Researcher: The target is a tRNA methyltransferase from Pontibacillus, possibly a single domain: MKKVISQVVKQKIRNLSVHDLLEQSREFNVPLTKSQATEIVAFLKNSNLNPLDEKDRMKALKKLAQITDPKTAQKVNKIFQEMIKENGLSHWF

The starting binder is this nanobody: QLQLVESGGGLVQPGGSLRLSCAASGFSIQFYATAWVRQPHGKGLEYIATIGELVDSPWYSDSVKGRFTISRDNAKNTLYLQMNSLKPEDTAMYYCARLRGIRRGGSITYKGQGTQVTVSS

Folding the sequences together gives this model.
């Protein structure tokens, strides 16, 4: 189960474009500039991040705060936690 | 510009099968919860099948469970509905829909123009 979820999320990251991220940022009311979105996508694609590993998630949130600001990173983390809960995956993260 | 285009509808006899397709453009279907909804003539919309935004975990209404299968092909950016054992009660306009990113009550943000399915002798 955890291995399959990790592969699904990694595949979604591989397929993520700057346009997709900007669309999602508007959907969740998390304003990002095109430049910020470009940096985030580049980081995600180059980092070989394991989204189920807490250390990797903390590294990603720290990078997000550096690209944007700490309040934006906190909001994204809350959105992530809600998404996990709504999909019934809370015990895996 | 966001667009959802349904196809594959038509006239079919009771007990028959149809496969509906929904081509999405302007967004990547894999990042959104999506659904098939239908509207019988003169009636409201009925949600019949959904796929979640994070994992492909389908939900079906009791009216279609066991007969219909929702699926999606992320590489083709297309949503499908396989409809088997069709009944006259399945006659409706069928729409694919994009739901909110975090699903709470199945709010529709975009809906296509629909494809008609008619089940009649």
């Amino acid at each position: 189960m955890k291995k399959v979820i990790s592969q699904v999320v990694k595949q979604k990251i591989r397929n993520l474009s700057v346009h997709d991220l900007l669309e999602q940022s508007r959907e969740f009311n998390v304003p990002l500039t095109k430049s910020q979105a470009t940096e985030i996508v580049a980081f995600l694609k180059n980092s070989n991040l394991n989204p189920l590993d807490e250390k990797d998630r903390m590294k990603a949130l720290k990078k997000l705060a550096q690209i944007t600001d700490p309040k934006t990173a906190q909001k994204v983390n809350k959105i992530f936690q809600e998404m996990i809960k709504e999909n019934g995956l809370s015990h895996w993260f | 510009q966001l667009q959802l285009v349904e196809s594959g509808g038509g006239l079919v006899q009771p007990g028959g099968s149809l496969r509906l397709s929904c081509a999405a453009s302007g967004f990547s279907i894999q990042f959104y919860a999506t659904a098939w909804v239908r509207q019988p003539h003169g009636k409201g919309l009925e949600y019949i099948a959904t796929i979640g935004e994070l994992v492909d975990s389908p939900w079906y209404s009791d009216s279609v469970k066991g007969r219909f299968t929702i699926s999606r092909d992320n590489a083709k950016n297309t949503l499908y509905l396989q409809m088997n054992s069709l009944k006259p009660e399945d006659t409706a306009m069928y729409y694919c829909a994009r739901l909110r990113g975090i699903r709470r009550g199945g709010s529709i943000t975009y809906k296509g123009q629909g494809t008609q399915v008619t089940v009649s002798s």

How does it sit?

Modeller: Every structure and outcome here is computed, with no binding measurement behind it. Numbering is sequential along each chain, without an antibody scheme.

The nanobody covers a mostly helical site. Its S28 hydrogen-bonds to target D20, and its Q30 to target K12 and N15. Binder F31 lies against target K12, L16 and D20, and binder Y32 against Q24. In CDR2, the second binding loop, L54 rests on target M83, N87 and L89. In CDR3, R98 forms salt bridges with target E23 and E27, while I102 meets target F28 and E82.

Researcher: What do the binder edits E53A, L54I and R104G do together?

Modeller: The design ranks worse, so the start remains the incumbent. Binder E53 and R104 only graze the target, which makes reshaping L54 beside target M83 and L89 a plausible cause. The variant has no reliable pose, however, and no edit is isolated.

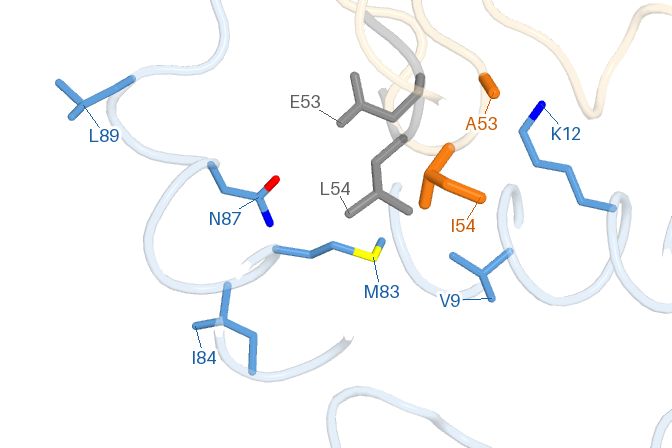
L54I and E53A, with old side chains gray and new ones orange, near target residues in blue, including K12, M83, N87 and L89. Each close-up shows one of several predicted models, with close polar atoms joined by dashes; the text goes by what most predictions agree on, which may be fewer bonds.

Researcher: And R98L alone?

Modeller: Predicted affinity falls. Leucine has no charge to pair with target E23 and E27, so losing the salt bridges is the likely reason, though the variant cannot be placed with confidence.

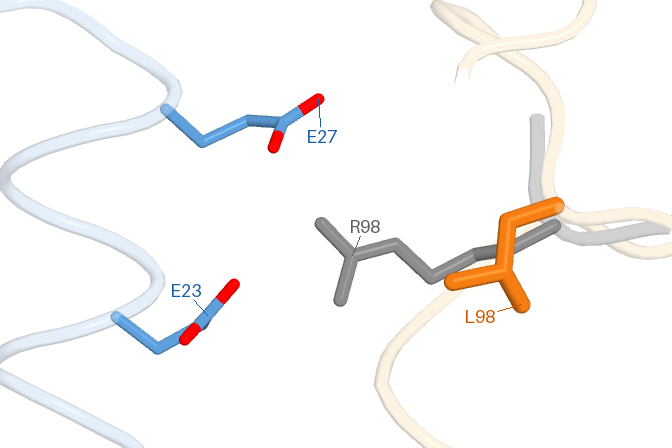
R98L laid onto the earlier pose, beside target E23 and E27.

Researcher: What about G26T, S28F and V55I?

Modeller: Predicted binding is reduced, and the pose is uncertain. Phenylalanine lacks the hydroxyl that binder S28 can offer target D20. Binder G26 only skims target H19, and V55 target N87 and L89, but added bulk at either could also matter.

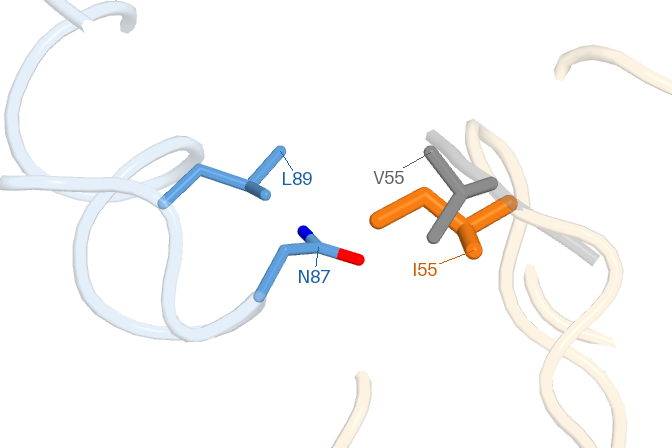
V55I laid onto the earlier pose, beside target N87 and L89.

Researcher: How does Y32F fare?

Modeller: It ranks about the same and is not kept. The ring still meets target Q24 and now also E23 and E27. Gains elsewhere, including a backbone hydrogen bond between binder G26 and target H19, come with losses: binder Q30 leaves target N15, and L54 leaves target L89. The tyrosine hydroxyl seems dispensable here.

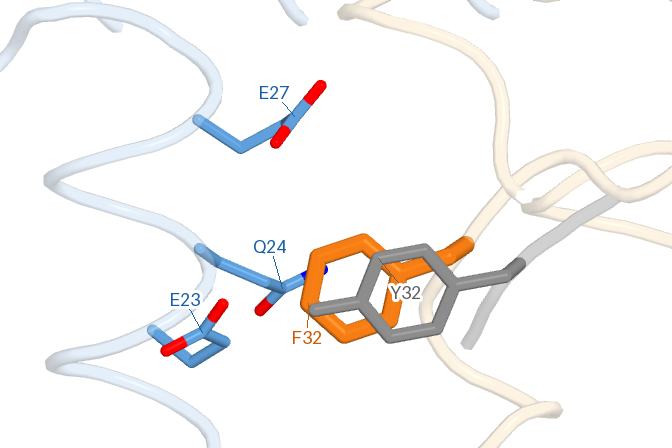
Y32F with target E23, Q24 and E27.

Researcher: What happens with L54R?

Modeller: The modelled interface deteriorates. Leucine suits the nonpolar side chains of target M83 and L89, whereas arginine would bring a charge to that patch, near the positive target K12. Without a dependable pose, that explanation is an inference.

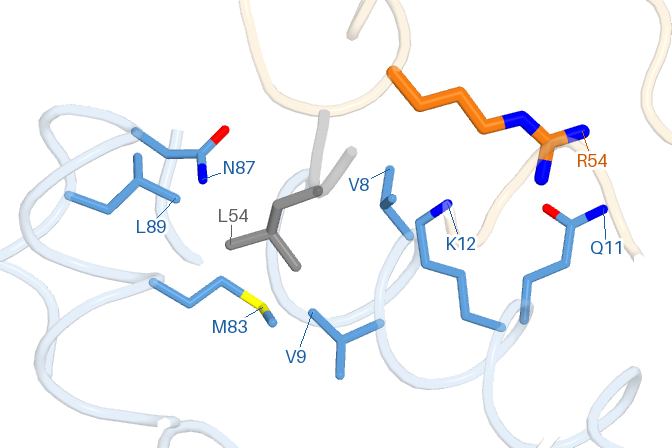
L54R laid onto the earlier pose, with target residues including K12, M83 and L89.

Researcher: And L54G?

Modeller: This also ranks worse, with no settled placement. Glycine removes the side chain that covers target M83, N87 and L89, and loosens the loop. Together with the arginine result, this suggests the site prefers some nonpolar bulk.

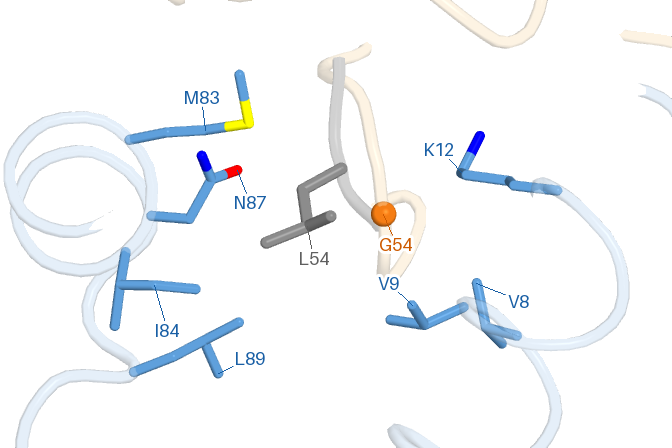
L54G laid onto the earlier pose, with target residues including M83, N87 and L89.

Researcher: The next trial combines Q30Y, E53T and L54T. What follows?

Modeller: Predicted affinity falls. Binder position 30 gives up an amide suited to hydrogen bonding with target N15, and threonine at 54 offers target M83 and L89 less nonpolar surface. The new contacts are unresolved, so any of the edits could contribute.

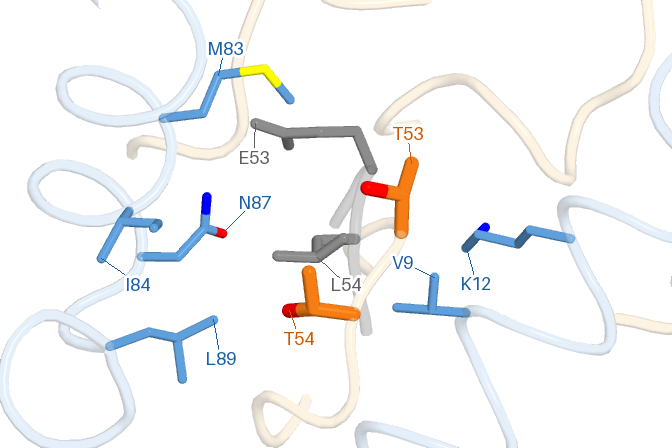
L54T and E53T with target residues including K12, M83, N87 and L89.

Researcher: What about E53A and R104G with G105L?

Modeller: Predicted binding is reduced, and no convincing pose emerges. The old contacts do not explain it: binder E53 and R104 touch the target lightly, and G105 has no steady partner. Since L54 is intact here, the earlier loss cannot simply be assigned to L54I.

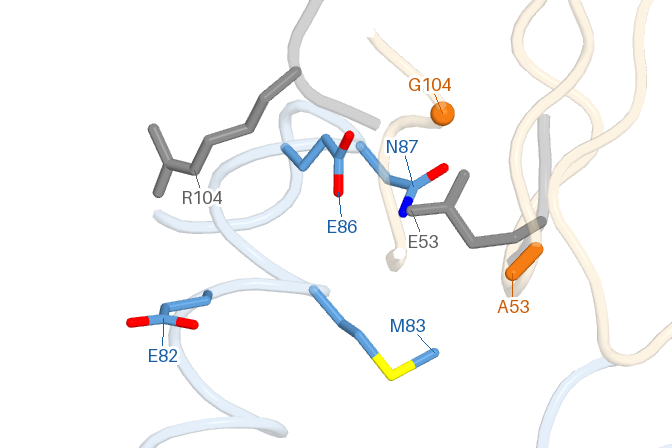
E53A and R104G with target E82, M83, E86 and N87.

Researcher: And L54Y, R100K and R104H?

Modeller: That combination ranks worse. Binder R100 and R104 only brush target E27 and E86, respectively. Tyrosine may fit the target's M83 and L89 less well than leucine does, but the pose is unreliable and the effects cannot be separated.

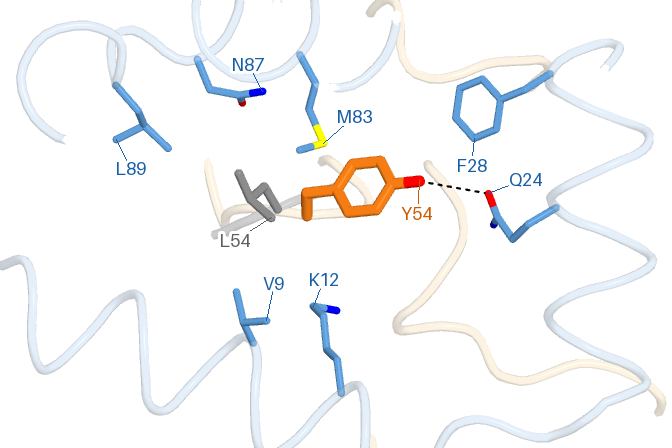
L54Y with target residues including K12, F28, M83 and L89.

Researcher: What does E53N do?

Modeller: Predicted binding is essentially unchanged, and the incumbent stays. The glutamate makes only glancing contact with target K12, M83 and N87. With asparagine, a backbone hydrogen bond to K12 appears, while binder Q30 loses its bond to target N15. The negative charge appears unnecessary.

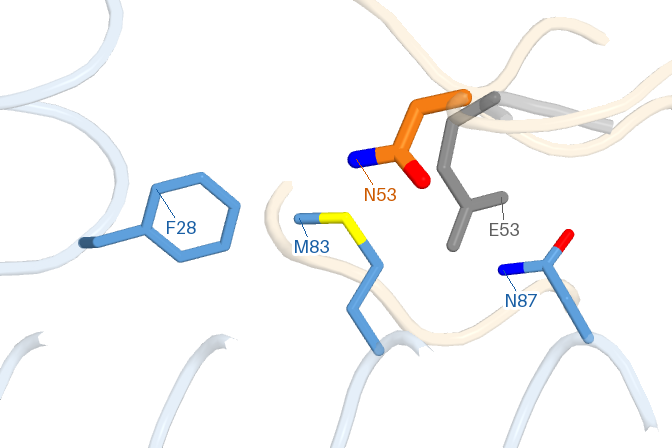
E53N with target F28, M83 and N87.

Researcher: How about G101K?

Modeller: The modelled interface deteriorates. Binder G101 has a backbone hydrogen bond with target E27, and the lysine variant has no trustworthy pose. A positive charge looks attractive near this acidic surface, but lysine may not fit the loop in a way that lets it pair.

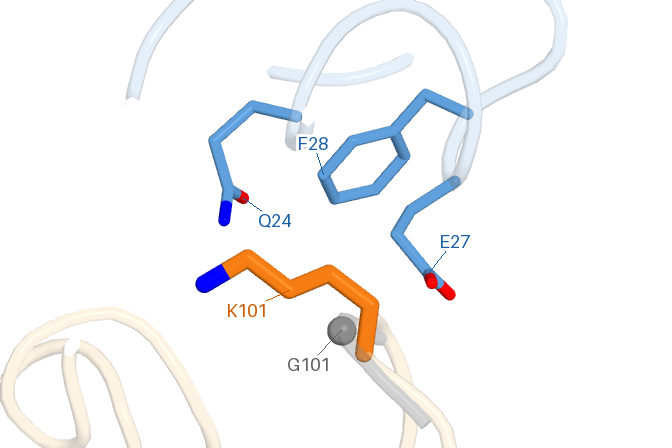
G101K with target Q24, E27 and F28.

Researcher: And R104N?

Modeller: It ranks about level and is not carried forward. The arginine's faint contact with target E86 disappears, and asparagine finds no steady partner. Binder G101 loses its bond to target E27, I102 leaves target F28, and binder E53 approaches the like-charged target E86. Those changes look unfavorable, so the contacts do not explain the tie.

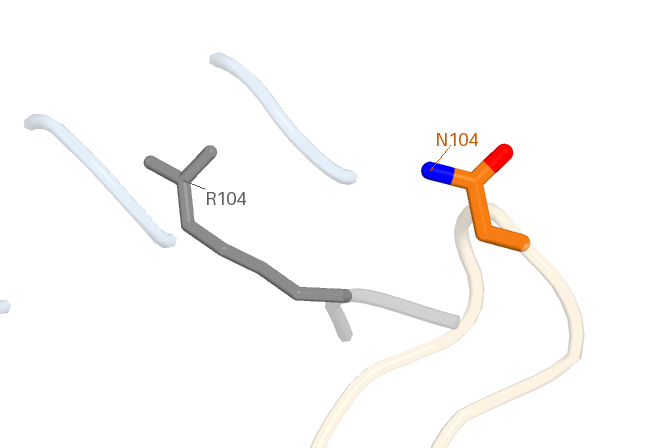
R104N with the old binder laid onto the new pose and no target residue near enough to draw.

Researcher: What comes of T109S?

Modeller: Predicted affinity rises, and this becomes the incumbent. Threonine scarcely reaches target E27, whereas serine hydrogen-bonds to it. Removing the methyl group may let the hydroxyl turn toward the carboxylate. Binder Y32 also gains a hydrogen bond to target Q24.

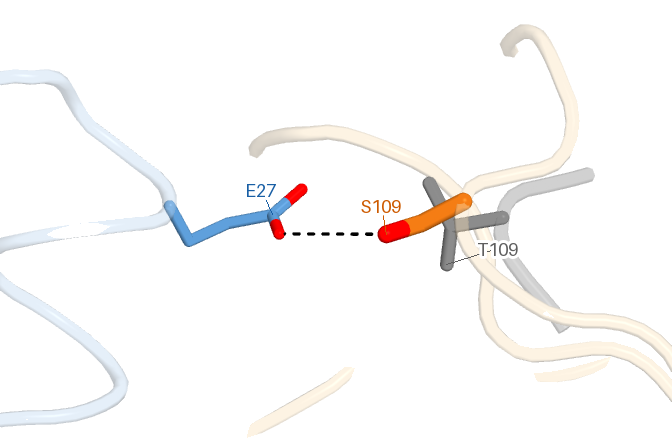
T109S with target E27.

Researcher: With S109 carried forward, what does R98T do?

Modeller: It ranks far worse and cannot be positioned reliably. Threonine is polar, but short and neutral, so it cannot replace the salt bridges to target E23 and E27. As with leucine, the result points to a need for arginine's reach and charge.

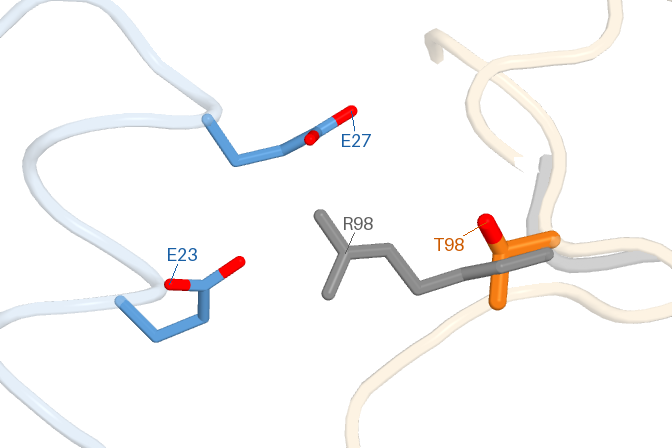
R98T laid onto the earlier pose, beside target E23 and E27.

Researcher: What about S28F, I102V and R103K?

Modeller: Predicted binding is sharply reduced. The binder again loses the serine that bonds to target D20. Valine also trims I102, which in the incumbent lies against target F28, E82 and M83, while binder R103 only grazes target E86. With no clear pose, S28F is a recurring suspect but is not isolated.

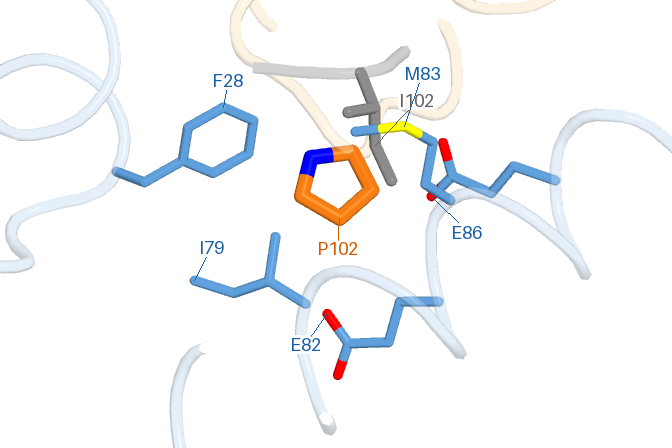
I102P with target F28, I79, E82, M83 and E86.

Researcher: That variant has valine at binder 102. What about the trial just before it, I102P alone on the same incumbent?

Modeller: Predicted affinity holds about steady, and the edit is not kept. Proline lies against target F28, E82 and M83 as isoleucine does, although binder Y32 loses its hydrogen bond to target Q24. A compact nonpolar ring seems enough here, so the smaller size of valine need not explain the loss with S28F, I102V and R103K.

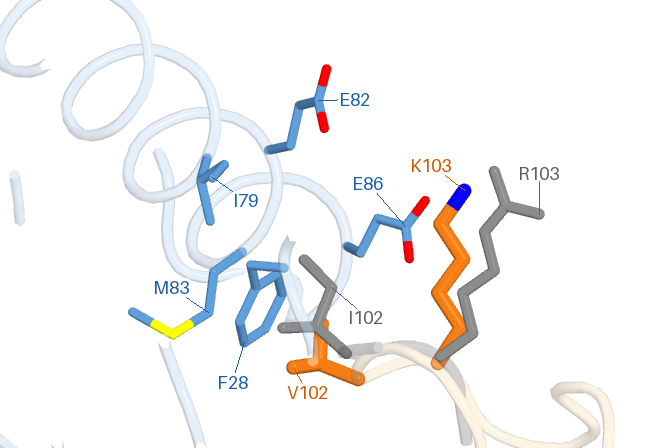
I102V and R103K laid onto the earlier pose, with target residues including F28, E82, M83 and E86.

Researcher: How do G26Q, R98Y and S109K fare?

Modeller: The modelled interface deteriorates badly, leaving the placement in doubt. In the incumbent, G26 has a backbone hydrogen bond with target H19, R98 pairs with target E23 and E27, and S109 bonds to that same E27. Losing R98 could suffice, judging from its single edits, so this says little about the other two.

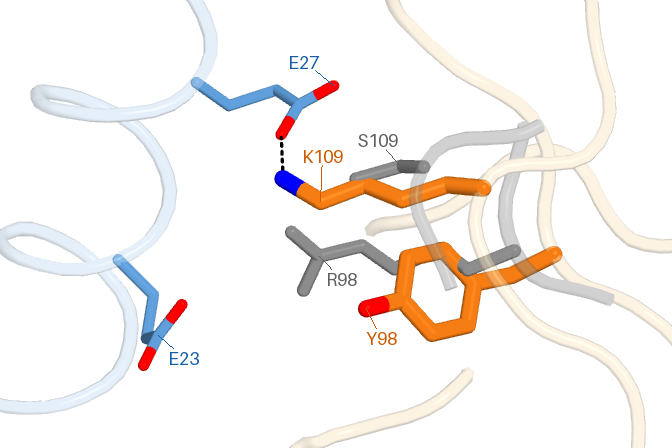
R98Y and S109K with target E23 and E27.

Researcher: And E53S, I102V and S109T?

Modeller: Predicted affinity falls steeply. The incumbent's E53 has a backbone hydrogen bond with target K12 and a hydrogen bond to target N87, which serine may be too short to reach. Valine offers target F28 and M83 less surface, and S109T undoes the earlier gain. No firm pose shows how the loss divides among them.

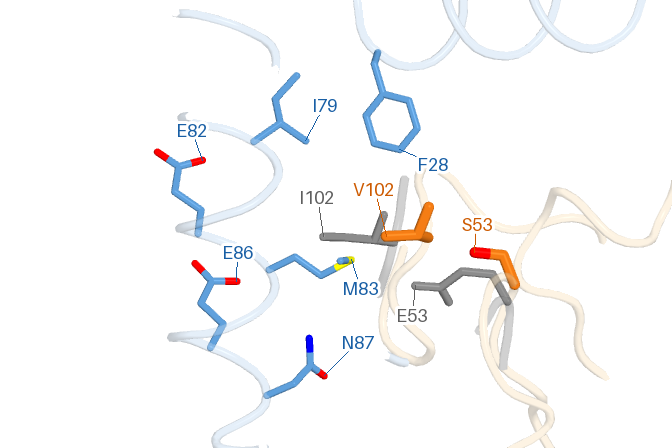
I102V and E53S with target residues including F28, E82, M83 and N87.

Researcher: What do G52S, G101L and I102P give?

Modeller: The design ranks far better and becomes the incumbent. Binder G52 has no steady contact, but serine there hydrogen-bonds to target N87. Binder L101 trades glycine's backbone bond with target E27 for packing against target E82 and E86, presumably along their carbon stems. Binder P102 meets target E86 and N87, away from isoleucine's place on F28, E82 and M83.

Binder R100 now lies against target F28 and binder F31 against target N15, while binder Y32 loses its hydrogen bond to target Q24. This suggests CDR3 settles differently. I102P alone is neutral, so the gain seems to need at least one of the other edits, but neither can be credited individually.

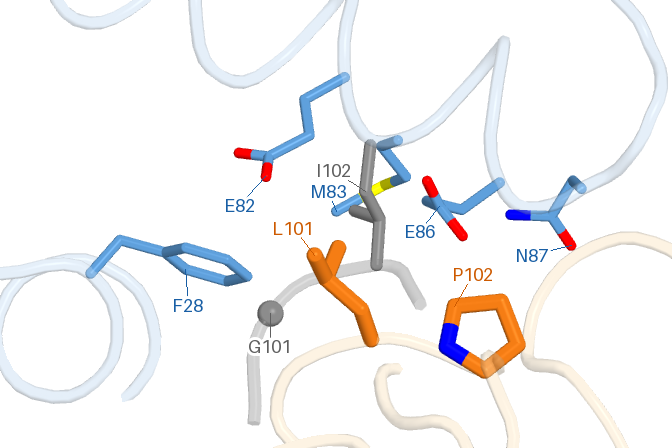
I102P and G101L, with the old binder laid onto the new pose, beside target F28, E82, M83, E86 and N87.

Researcher: Which design is best overall?

Modeller: The one carrying G52S, G101L, I102P and T109S. It ranks far better than the start, and its predicted interface is moderately confident.

Its sequence is: QLQLVESGGGLVQPGGSLRLSCAASGFSIQFYATAWVRQPHGKGLEYIATISELVDSPWYSDSVKGRFTISRDNAKNTLYLQMNSLKPEDTAMYYCARLRLPRRGGSISYKGQGTQVTVSS

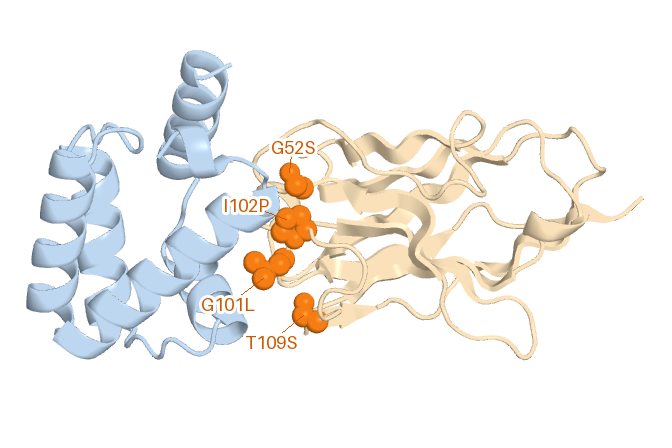
The final complex, with the target pale blue, the binder pale orange and side chains that differ from the start as orange spheres.

Researcher: What does this target want from a binder?

Modeller: The predictions most clearly favor arginine at binder 98 for target E23 and E27, serine at 109 beside E27, and leucine at 54 against target N87 and L89. As a set, they favor a small hydrogen-bonding serine at binder 52 and nonpolar leucine and proline at 101 and 102, facing target E82, E86 and N87.

The best model also keeps the binder's polar S28 and Q30 and aromatic F31 and Y32 along the target stretch from K12 to E27, and pairs binder R103 with target E86. These rest mainly on modelled contacts. Phenylalanine at binder 32 and asparagine at 53 or 104 are each tolerated in the starting design.

The predictions argue against a neutral replacement for binder R98, glycine or arginine at 54, lysine at 101 and, less certainly, a bulky ring at 28. Although the site is rich in acids, they favor positive charge only at particular positions, supported by nonpolar packing and small hydrogen-bonding side chains.